A nanobody against a PqqD family protein from Sphingobacterium

The surface that this nanobody covers on its target, a PqqD family protein from Sphingobacterium, has two adjoining parts. One is a group of strands and loops with exposed aromatic and aliphatic side chains. The other is a largely hydrophobic groove between a strand and the neighboring helices. All structures and outcomes described here are computed predictions, and none comes from an experiment.

The target sequence is: MKLRTDLSLRRFGNGYIIVDPGQGQQDISKIYTFNETAVQVWIELQGKEFNVDSVLAVLLDNYEVEEDVAEEDAVRLVKQFEKQGLLF

The starting binder sequence is: QVQLVESGGGLAQAGGSLRLSCAASGRLSSETLIAWFRQPPGKEREFVAAGNYNGSTTYYADSVKGRFTISRDNAKNTVYLQMNSLKPEDTAVYYCAAIEIYSHDYISGDGYWGQGTQVTVSS

Backbone model:
């Protein structure tokens, strides 16, 4: 799977946002808010083919977290990327 | 649960001004993102402007930069969109939205939406 490459993160106060301008007549503009962890994963995996293990590796490399917790978080984050239409 | 009500729409001439209001009926955190979207006739809803509730950061679509300004009155729990130098292409139903930036999820997309207020700009 790959992250969309047509979107840019922007710092907004203490958080980060992506504004999706939408495409076509049935698409609408959306705003996504990202926490710091989601931003770290987005930046590190941008432009790369990845899977859940790729996300797990990012979490373990950047945070002091137990592997079983990080695995659950990696699965949840990938599901959120898919649900929000952030994969292509 | 928070309810949002837009008001202040109406008819304006090109070059004129309007101020839209977005009143919240519940508590918003200081980290809540308030955003304005618009839907022109026969077109998709598009982003206009956003600001955090504490007012420290704002962001505008290129088409409205320099003409539209977000402001707030925290005592009234209300966010405003000041629209100056109006153009006929600004004609749309305008919506406000409140999105919690710090949620339990890594990514948040939807929040509370108002029902919209019509803005019509004649040439």
């Amino acid at each position: 799977m790959k992250l969309r490459t047509d979107l840019s993160l922007r710092r907004f106060g203490n958080g980060y946002i992506i504004v999706d301008p939408g495409q076509g007549q049935q698409d609408i503009s959306k705003i996504y808010t990202f926490n710091e962890t989601a931003v770290q994963v987005w930046i590190e995996l941008q432009g790369k083919e990845f899977n859940v293990d790729s996300v797990l590796a990012v979490l373990l490399d950047n945070y002091e977290v137990e592997e079983d917790v990080a695995e659950e978080d990696a699965v949840r984050l990938v599901k959120q990327f898919e649900k929000q239409g952030l994969l292509f | 649960q928070v309810q949002l009500v837009e008001s202040g729409g109406g008819l304006a001439q090109a070059g004129g001004s309007l101020r839209l209001s977005c009143a919240a009926s519940g508590r918003l955190s200081s980290e809540t993102l308030i955003a304005w979207f618009r839907q022109p006739p026969g077109k998709e809803r598009e982003f206009v402007a956003a600001g955090n509730y504490n007012g420290s950061t704002t962001y505008y679509a290129d088409s409205v930069k320099g003409r539209f300004t977000i402001s707030r009155d925290n005592a009234k729990n209300t966010v405003y969109l000041q629209m100056n130098s109006l153009k006929p292409e600004d004609t749309a139903v305008y919506y406000c939205a409140a999105i919690e930036i710090y949620s339990h999820d890594y990514i948040s997309g939807d929040g509370y939406w108002g029902q919209g207020t019509q803005v019509t700009v004649s040439s």

Residues are numbered sequentially along each chain, not by an antibody convention. At the start, binder Leu33 in CDR1 and Ala50, Asn52, Thr57 and Tyr59 in CDR2 gather around target Phe12. Framework residues Phe37, Arg45 and Phe47 cover target Val19, Ile28, Ser29 and Ile31. In CDR3, Tyr106 and Ile107 occupy the groove, while the backbones of Tyr106 and Ser108 pair with those of target Asn35 and Thr33. Each design is made from, and compared with, the parent sequence, meaning the best one found so far.

The first design changes binder aspartate 105 to glycine and serine 108 to phenylalanine. With these replacements in place, the binder is predicted to underperform the parent sequence. In the parent, Asp105 hydrogen-bonds to target Gln80, and Ser108 lies along target Thr33. The variant has no reliably placed complex, so its contacts are unknown. Glycine may loosen the loop, or the new ring may crowd the paired backbones.

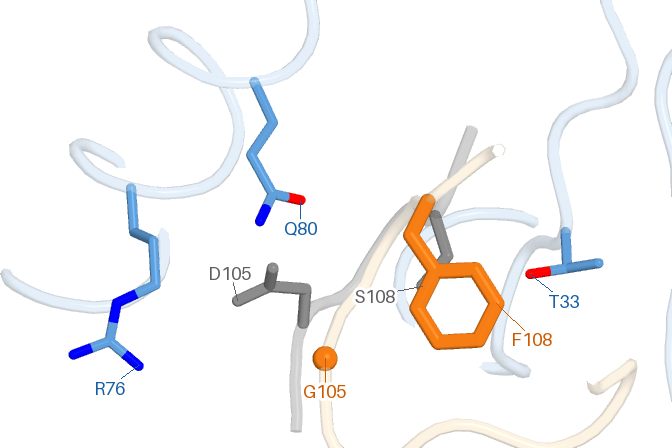
Binder aspartate 105 to glycine and serine 108 to phenylalanine, with old side chains in gray, new ones in orange, and target Thr33, Arg76 and Gln80 in blue. These views use one predicted model apiece and draw its polar contacts as dashes; a bond that most other predictions lack is treated as absent in the text.

Changing binder serine 56 to lysine and tyrosine 59 to phenylalanine seems to do nothing to predicted binding. Position 56 in CDR2 makes no lasting contact in either form. Phe59 keeps the packing against target Phe12 and also meets Arg10, which suggests that the tyrosine hydroxyl is dispensable here. Neither replacement is kept.

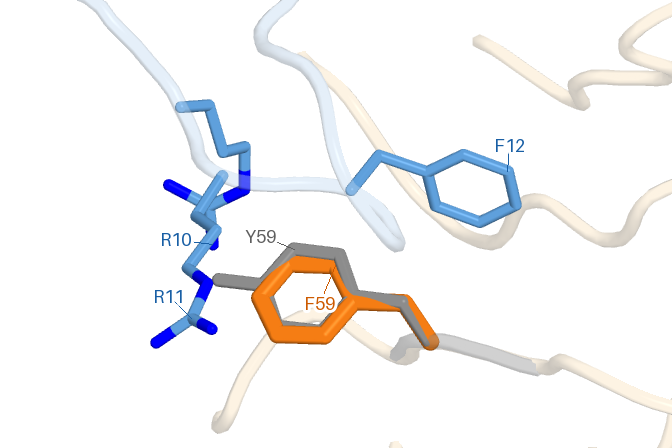
Binder tyrosine 59 to phenylalanine beside target Arg10, Arg11 and Phe12, with the old binder laid onto the new pose.

If binder aspartate 105 were changed to glutamate, binding would be expected to stay about the same. The longer side chain retains the hydrogen bond to target Gln80 and reaches Arg76 to form a salt bridge, but no longer rests against Gln80. Surface ion pairs compete with water and often yield little, which may be the case here. Asp105 stays.

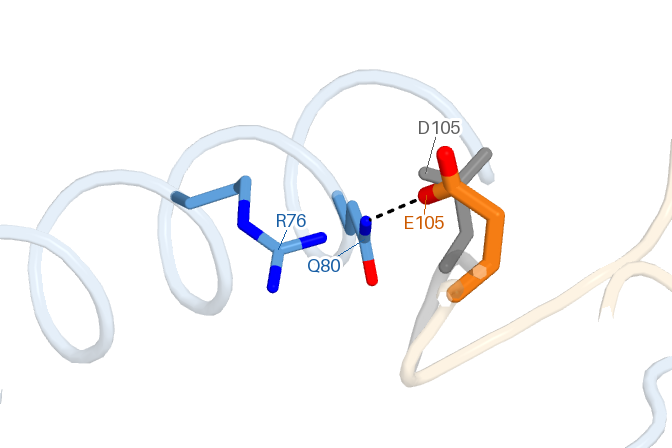
Binder aspartate 105 to glutamate, with target Arg76 and Gln80.

A design changing binder histidine 104 to arginine and tyrosine 106 to threonine has an estimated affinity lower than that of the parent sequence. His104 only grazes target Arg76, whereas Tyr106 lies against Asn35, Thr37, Asp73, Arg76, Leu77 and Gln80 and hydrogen-bonds to Asp73. No dependable arrangement emerges for the variant. Threonine could hardly span the same surface, making it the likelier cause, although an arginine near target Arg76 might add repulsion.

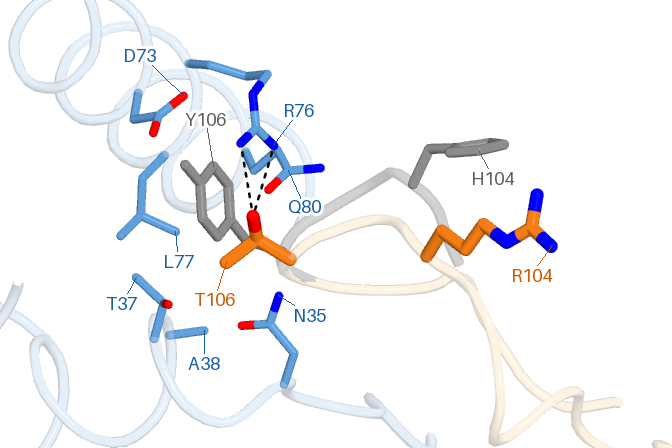
Binder histidine 104 to arginine and tyrosine 106 to threonine, with target Asn35, Thr37, Asp73, Arg76, Leu77 and Gln80.

Changing binder serine 108 to tyrosine probably leaves the binder holding the target less tightly, according to the prediction. Serine sits where the binder backbone bonds to target Thr33, and with tyrosine the position of the binder becomes uncertain. Since this replacement stands alone, it suggests that a large ring fits poorly where the chains run so close.

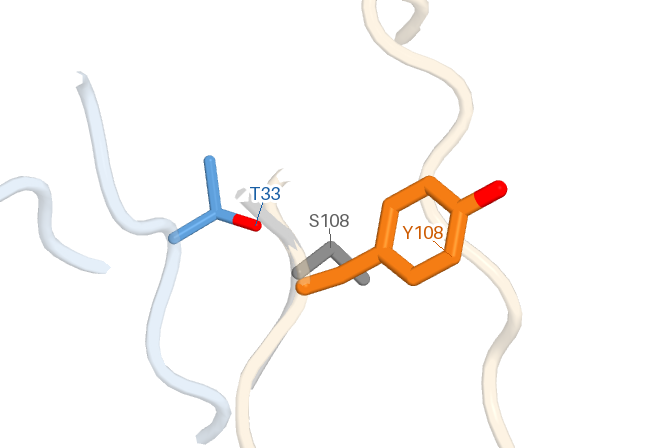
Binder serine 108 to tyrosine beside target Thr33.

Introduced into the parent sequence, the change of isoleucine 107 to tryptophan impairs modelled binding. Ile107 nests among target Tyr32, Phe34, Leu77, Phe81 and Leu86, a hydrophobic pocket between strand and helix. The variant cannot be placed with confidence. A reasonable inference is that the rigid indole is too large for this pocket.

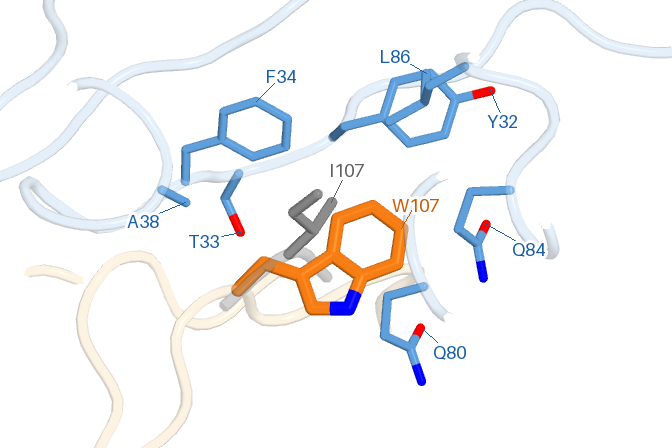
Binder isoleucine 107 to tryptophan, with target Tyr32, Thr33, Phe34, Ala38, Gln80, Gln84 and Leu86.

With leucine 33 changed to valine and isoleucine 101 to leucine, the binder is predicted to outperform the parent sequence. Val33 preserves the contact with target Phe12. In CDR3, Leu101 settles against target Thr33, which isoleucine only brushed, and binder Glu31 gains packing and a hydrogen bond with target Asn14. Both replacements alter shape while keeping hydrophobic character, so a closer fit is plausible, though their shares cannot be separated. Both are carried forward.

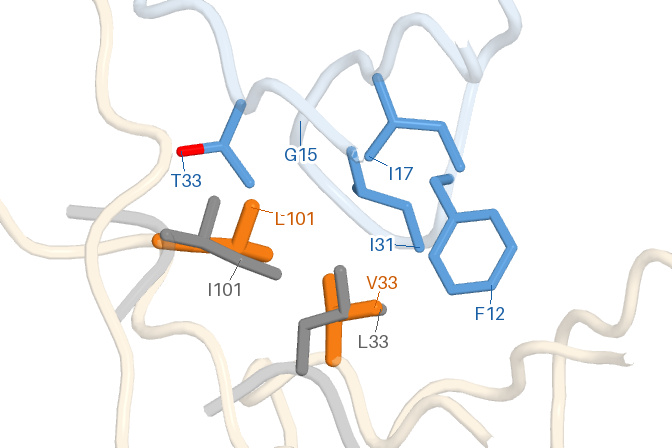
Binder leucine 33 to valine and isoleucine 101 to leucine, with target Phe12, Gly15, Ile17, Ile31 and Thr33.

The change of binder serine 108 to asparagine seems to help predicted binding. The backbone hydrogen bonds with target Thr33 persist. Elsewhere, binder Tyr102 comes to rest on target Asn14 as Glu31 leaves it, and binder Tyr106 gains a hydrogen bond to target Arg76. The contacts at position 108 itself do not explain the gain, but a compact neutral amide appears to fit where tyrosine does not. Asn108 joins the parent sequence.

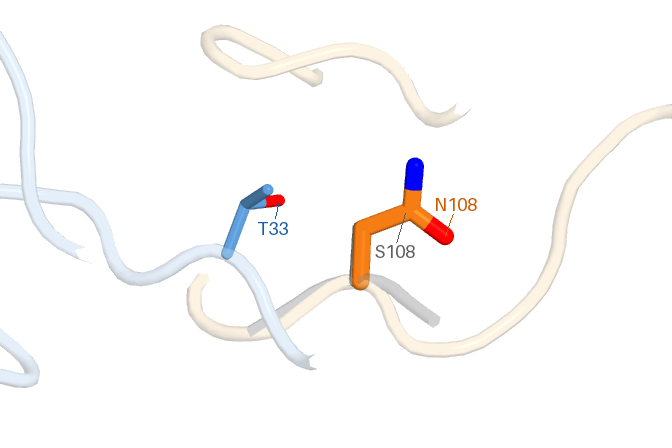
Binder serine 108 to asparagine beside target Thr33.

If binder threonine 57 were changed to serine and tyrosine 106 to tryptophan, binding would be expected to suffer. Ser57 reproduces threonine's contact with target Phe12 and its hydrogen bond to the Gly13 backbone. Trp106 covers the same target residues as tyrosine but gives up the side-chain hydrogen bonds to Asp73 and Arg76. The missing hydroxyl is thus the more evident suspect, and the parent sequence stands.

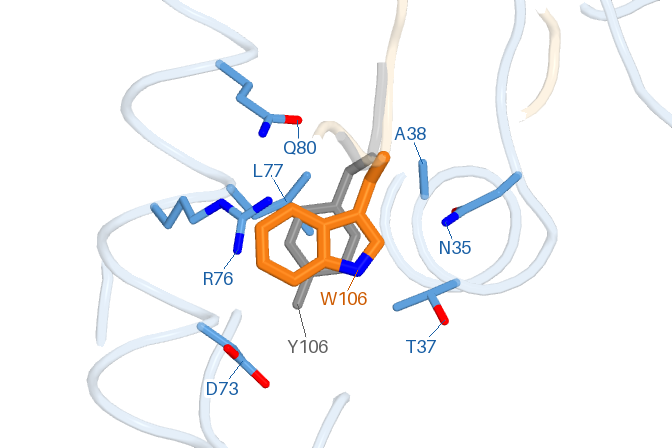
Binder tyrosine 106 to tryptophan, with target Asn35, Thr37, Asp73, Arg76, Leu77 and Gln80.

For the design changing binder threonine 58 to serine and asparagine 108 to aspartate, affinity is estimated to be far lower than that of the parent sequence. Position 58 loses only a glancing contact with target Phe12, and Asp108 keeps the backbone bonds to Thr33. However, binder Leu101 and Tyr102 lose their packing on target Gly15 and Asn14, and target Arg76 trades its hydrogen bond with binder Tyr106 for a salt bridge with Asp105. A charge beside the paired backbones may be costly to strip of water, although aspartate is not tested alone.

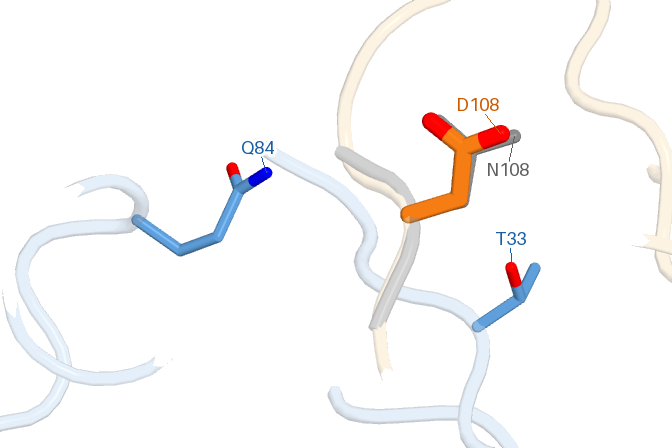
Binder asparagine 108 to aspartate, with target Thr33 and Gln84.

Changing binder tyrosine 102 to glutamine and aspartate 110 to serine probably loosens binding, as modelled. Tyr102 lies against target Asn14 and hydrogen-bonds to its backbone, while Asp110 forms a salt bridge with target Lys83. Neither new residue keeps a stable contact. The design thus gives up CDR3 attachments on both sides of the groove, and either loss could account for the result.

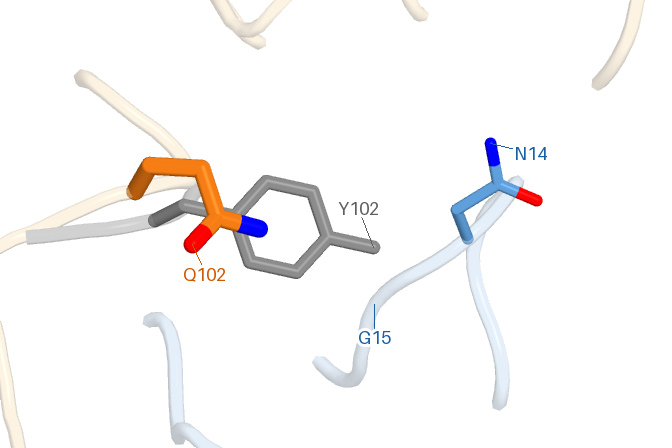
Binder tyrosine 102 to glutamine, with target Asn14 and Gly15.

Swapped into the parent sequence, glycine 51 to aspartate and isoleucine 99 to phenylalanine do not appreciably alter computed binding. Position 51 remains at the fringe of target Phe12, and Phe99 rests on target Ile31 as isoleucine does. Binder Glu31 and Lys43 gain hydrogen bonds to target Asn14 and Gln25, while binder Phe37 and Tyr102 lose packing on target Lys30 and Asn14. These shifts may cancel, and neither replacement is retained.

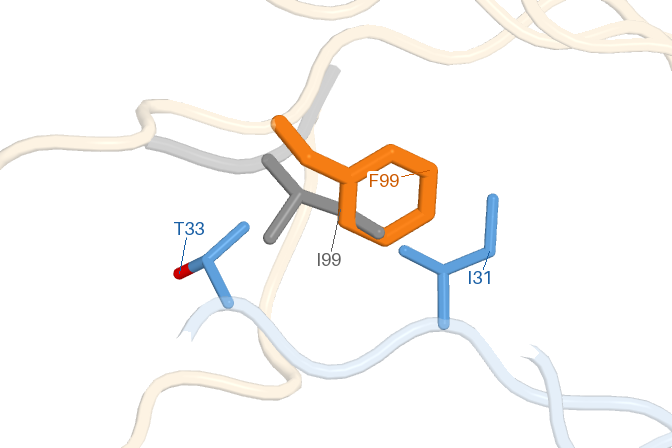
Binder isoleucine 99 to phenylalanine, with target Ile31 and Thr33.

With tyrosine 59 changed to arginine and isoleucine 107 to methionine, the binder is predicted to fall far below the parent sequence. In the parent, Tyr59 lies on target Arg10 and Val19, and Ile107 fills the hydrophobic pocket. The variant yields no trustworthy structure of the complex. Arginine could repel target Arg10, and flexible methionine could fill the pocket less well than branched isoleucine, but the effects are not separated.

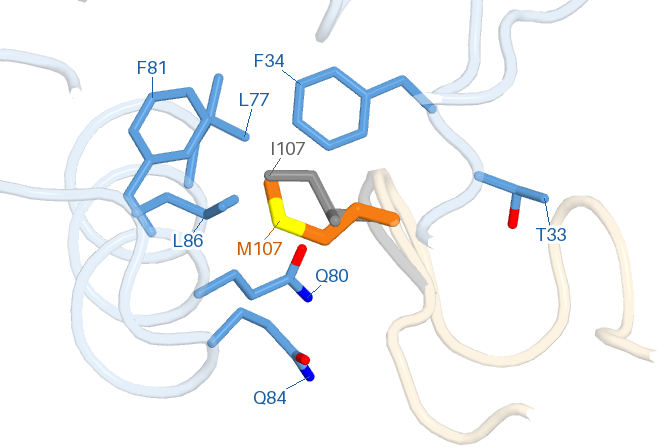
Binder isoleucine 107 to methionine, with target Thr33, Phe34, Leu77, Gln80, Phe81, Gln84 and Leu86.

The change of binder tyrosine 106 to tryptophan, now made alone, seems to hurt predicted binding. The ring again keeps its packing and the backbone still pairs with target Asn35, but the hydrogen bonds to Asp73 and Arg76 disappear. A new contact between binder Ile107 and target Ala38 does not compensate. This site apparently rewards a ring with a polar tip that can reach the charged residues of the helix.

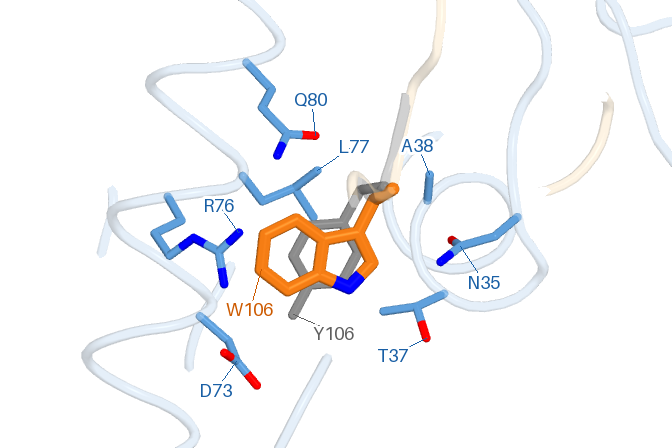
Binder tyrosine 106 to tryptophan among target Asn35, Thr37, Ala38, Asp73, Arg76, Leu77 and Gln80.

The affinity of a design changing binder isoleucine 99 to tryptophan and glycine 109 to proline is estimated to be higher than that of the parent sequence. Trp99 keeps the contact with target Ile31, extends to Thr33 and hydrogen-bonds to the Ile31 backbone. Its indole offers a donor that the side chains of isoleucine and phenylalanine lack. Pro109 presses against target Tyr32 and Gln84, which glycine scarcely reaches, and may also stiffen the loop. Target Arg76 meanwhile shifts from binder Tyr106 to Asp105, so its bond to the tyrosine appears dispensable. Either replacement may supply the gain, and both are carried forward.

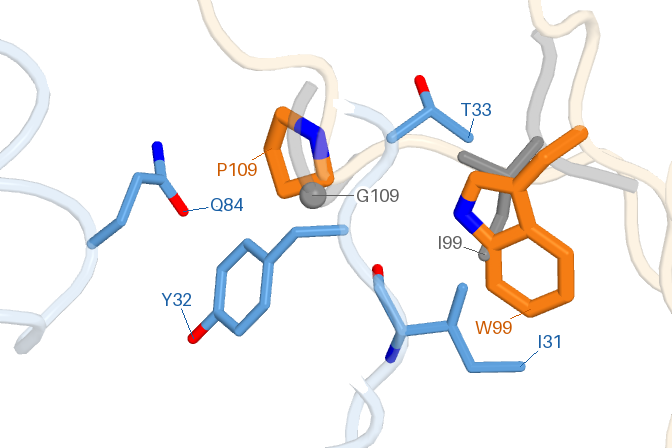
Binder isoleucine 99 to tryptophan and glycine 109 to proline, with target Ile31, Tyr32, Thr33 and Gln84.

Changing binder asparagine 52 to aspartate and histidine 104 to serine probably tightens binding, by the computed estimate. Asn52 only skims target Phe12 and Gly13 in this parent, whereas Asp52 lies against the ring and hydrogen-bonds to the Gly13 backbone, a role that suits a carboxylate as a strong acceptor. Position 104 has no persistent contact before or after. The contacts point to Asp52, though an indirect effect of Ser104 remains possible. Both enter the parent sequence.

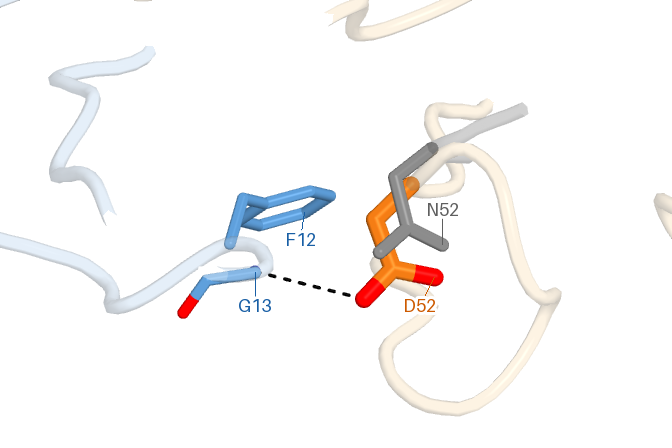
Binder asparagine 52 to aspartate, with target Phe12 and Gly13.

If binder valine 33 were changed to serine and glycine 51 to tyrosine, binding would be expected to be severely compromised. Val33 rests on target Phe12 and Ile17 and Gly51 lies just within reach of Phe12, but neither new residue holds a contact. The binder shifts, its Phe37 moving from target Ser29 and Ile31 to Val19, and its Trp99 reaching Phe12 and Ile17. Loss of a nonpolar contact, added bulk at position 51, or both may drive the movement.

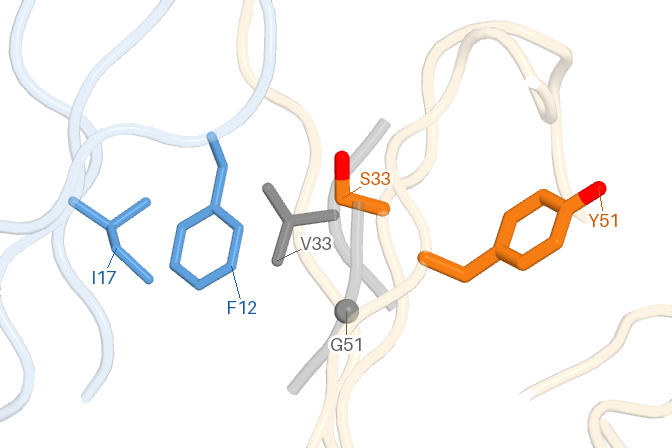
Binder valine 33 to serine and glycine 51 to tyrosine, with target Phe12 and Ile17.

Placed in the parent sequence, valine 33 to glycine and glutamate 100 to tryptophan greatly impair predicted binding. Gly33 hardly reaches target Phe12 and loses Ile17. Trp100 makes a backbone hydrogen bond to target Thr33, which glutamate only grazes, and binder Trp99 and Leu101 now meet Phe12. However, framework Glu44 loses its packing on target Asp27 and Ile28, and Arg45 on Ile28. Both designs that remove Val33 fare badly, suggesting that its bulk matters, although each carries a second replacement.

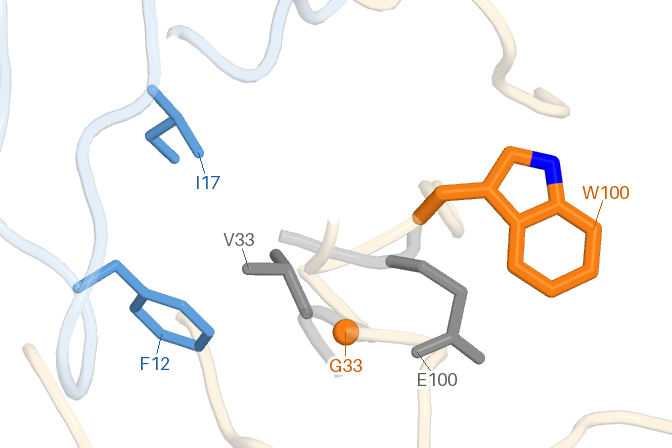
Binder valine 33 to glycine and glutamate 100 to tryptophan, with target Phe12 and Ile17.

The best design overall differs from the start in carrying Val33, Asp52, Trp99, Leu101, Ser104, Asn108 and Pro109. It is predicted to bind far better than the starting binder, and its interface is modelled with confidence.

Its sequence is: QVQLVESGGGLAQAGGSLRLSCAASGRLSSETVIAWFRQPPGKEREFVAAGDYNGSTTYYADSVKGRFTISRDNAKNTVYLQMNSLKPEDTAVYYCAAWELYSSDYINPDGYWGQGTQVTVSS

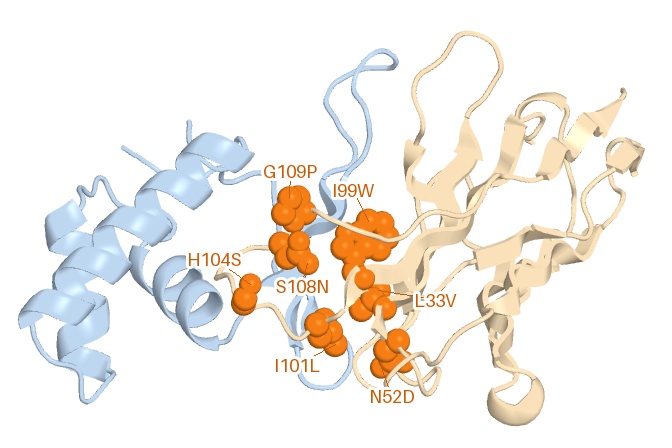
The whole final complex, with the target in pale blue, the binder in pale orange, and side chains that differ from the start as orange spheres.

The predictions favor a binder whose CDR3 fills the groove and pairs its backbone with target Thr33 and Asn35. They prefer tyrosine at binder position 106, for broad packing and a hydrogen bond to target Asp73, isoleucine at 107 for the hydrophobic pocket, and a compact neutral residue at 108, where asparagine is the best tried. Binder Trp99 and Pro109 are favored as a pair, extending the contact over target Ile31, Tyr32 and Gln84. Around target Phe12, the preferred binder has a small aliphatic side chain at 33, an acceptor for the target Gly13 backbone at 52 and an aromatic ring at 59, with Leu101 nearby and the framework resting on target Gln26 to Ile31.

The predictions disfavor tryptophan at binder position 106 or 107 and a large ring at 108. On the less direct evidence of paired replacements, they also argue against threonine at 106, methionine at 107, aspartate at 108, arginine at 59, serine or glycine at 33, and the joint removal of Tyr102 and Asp110.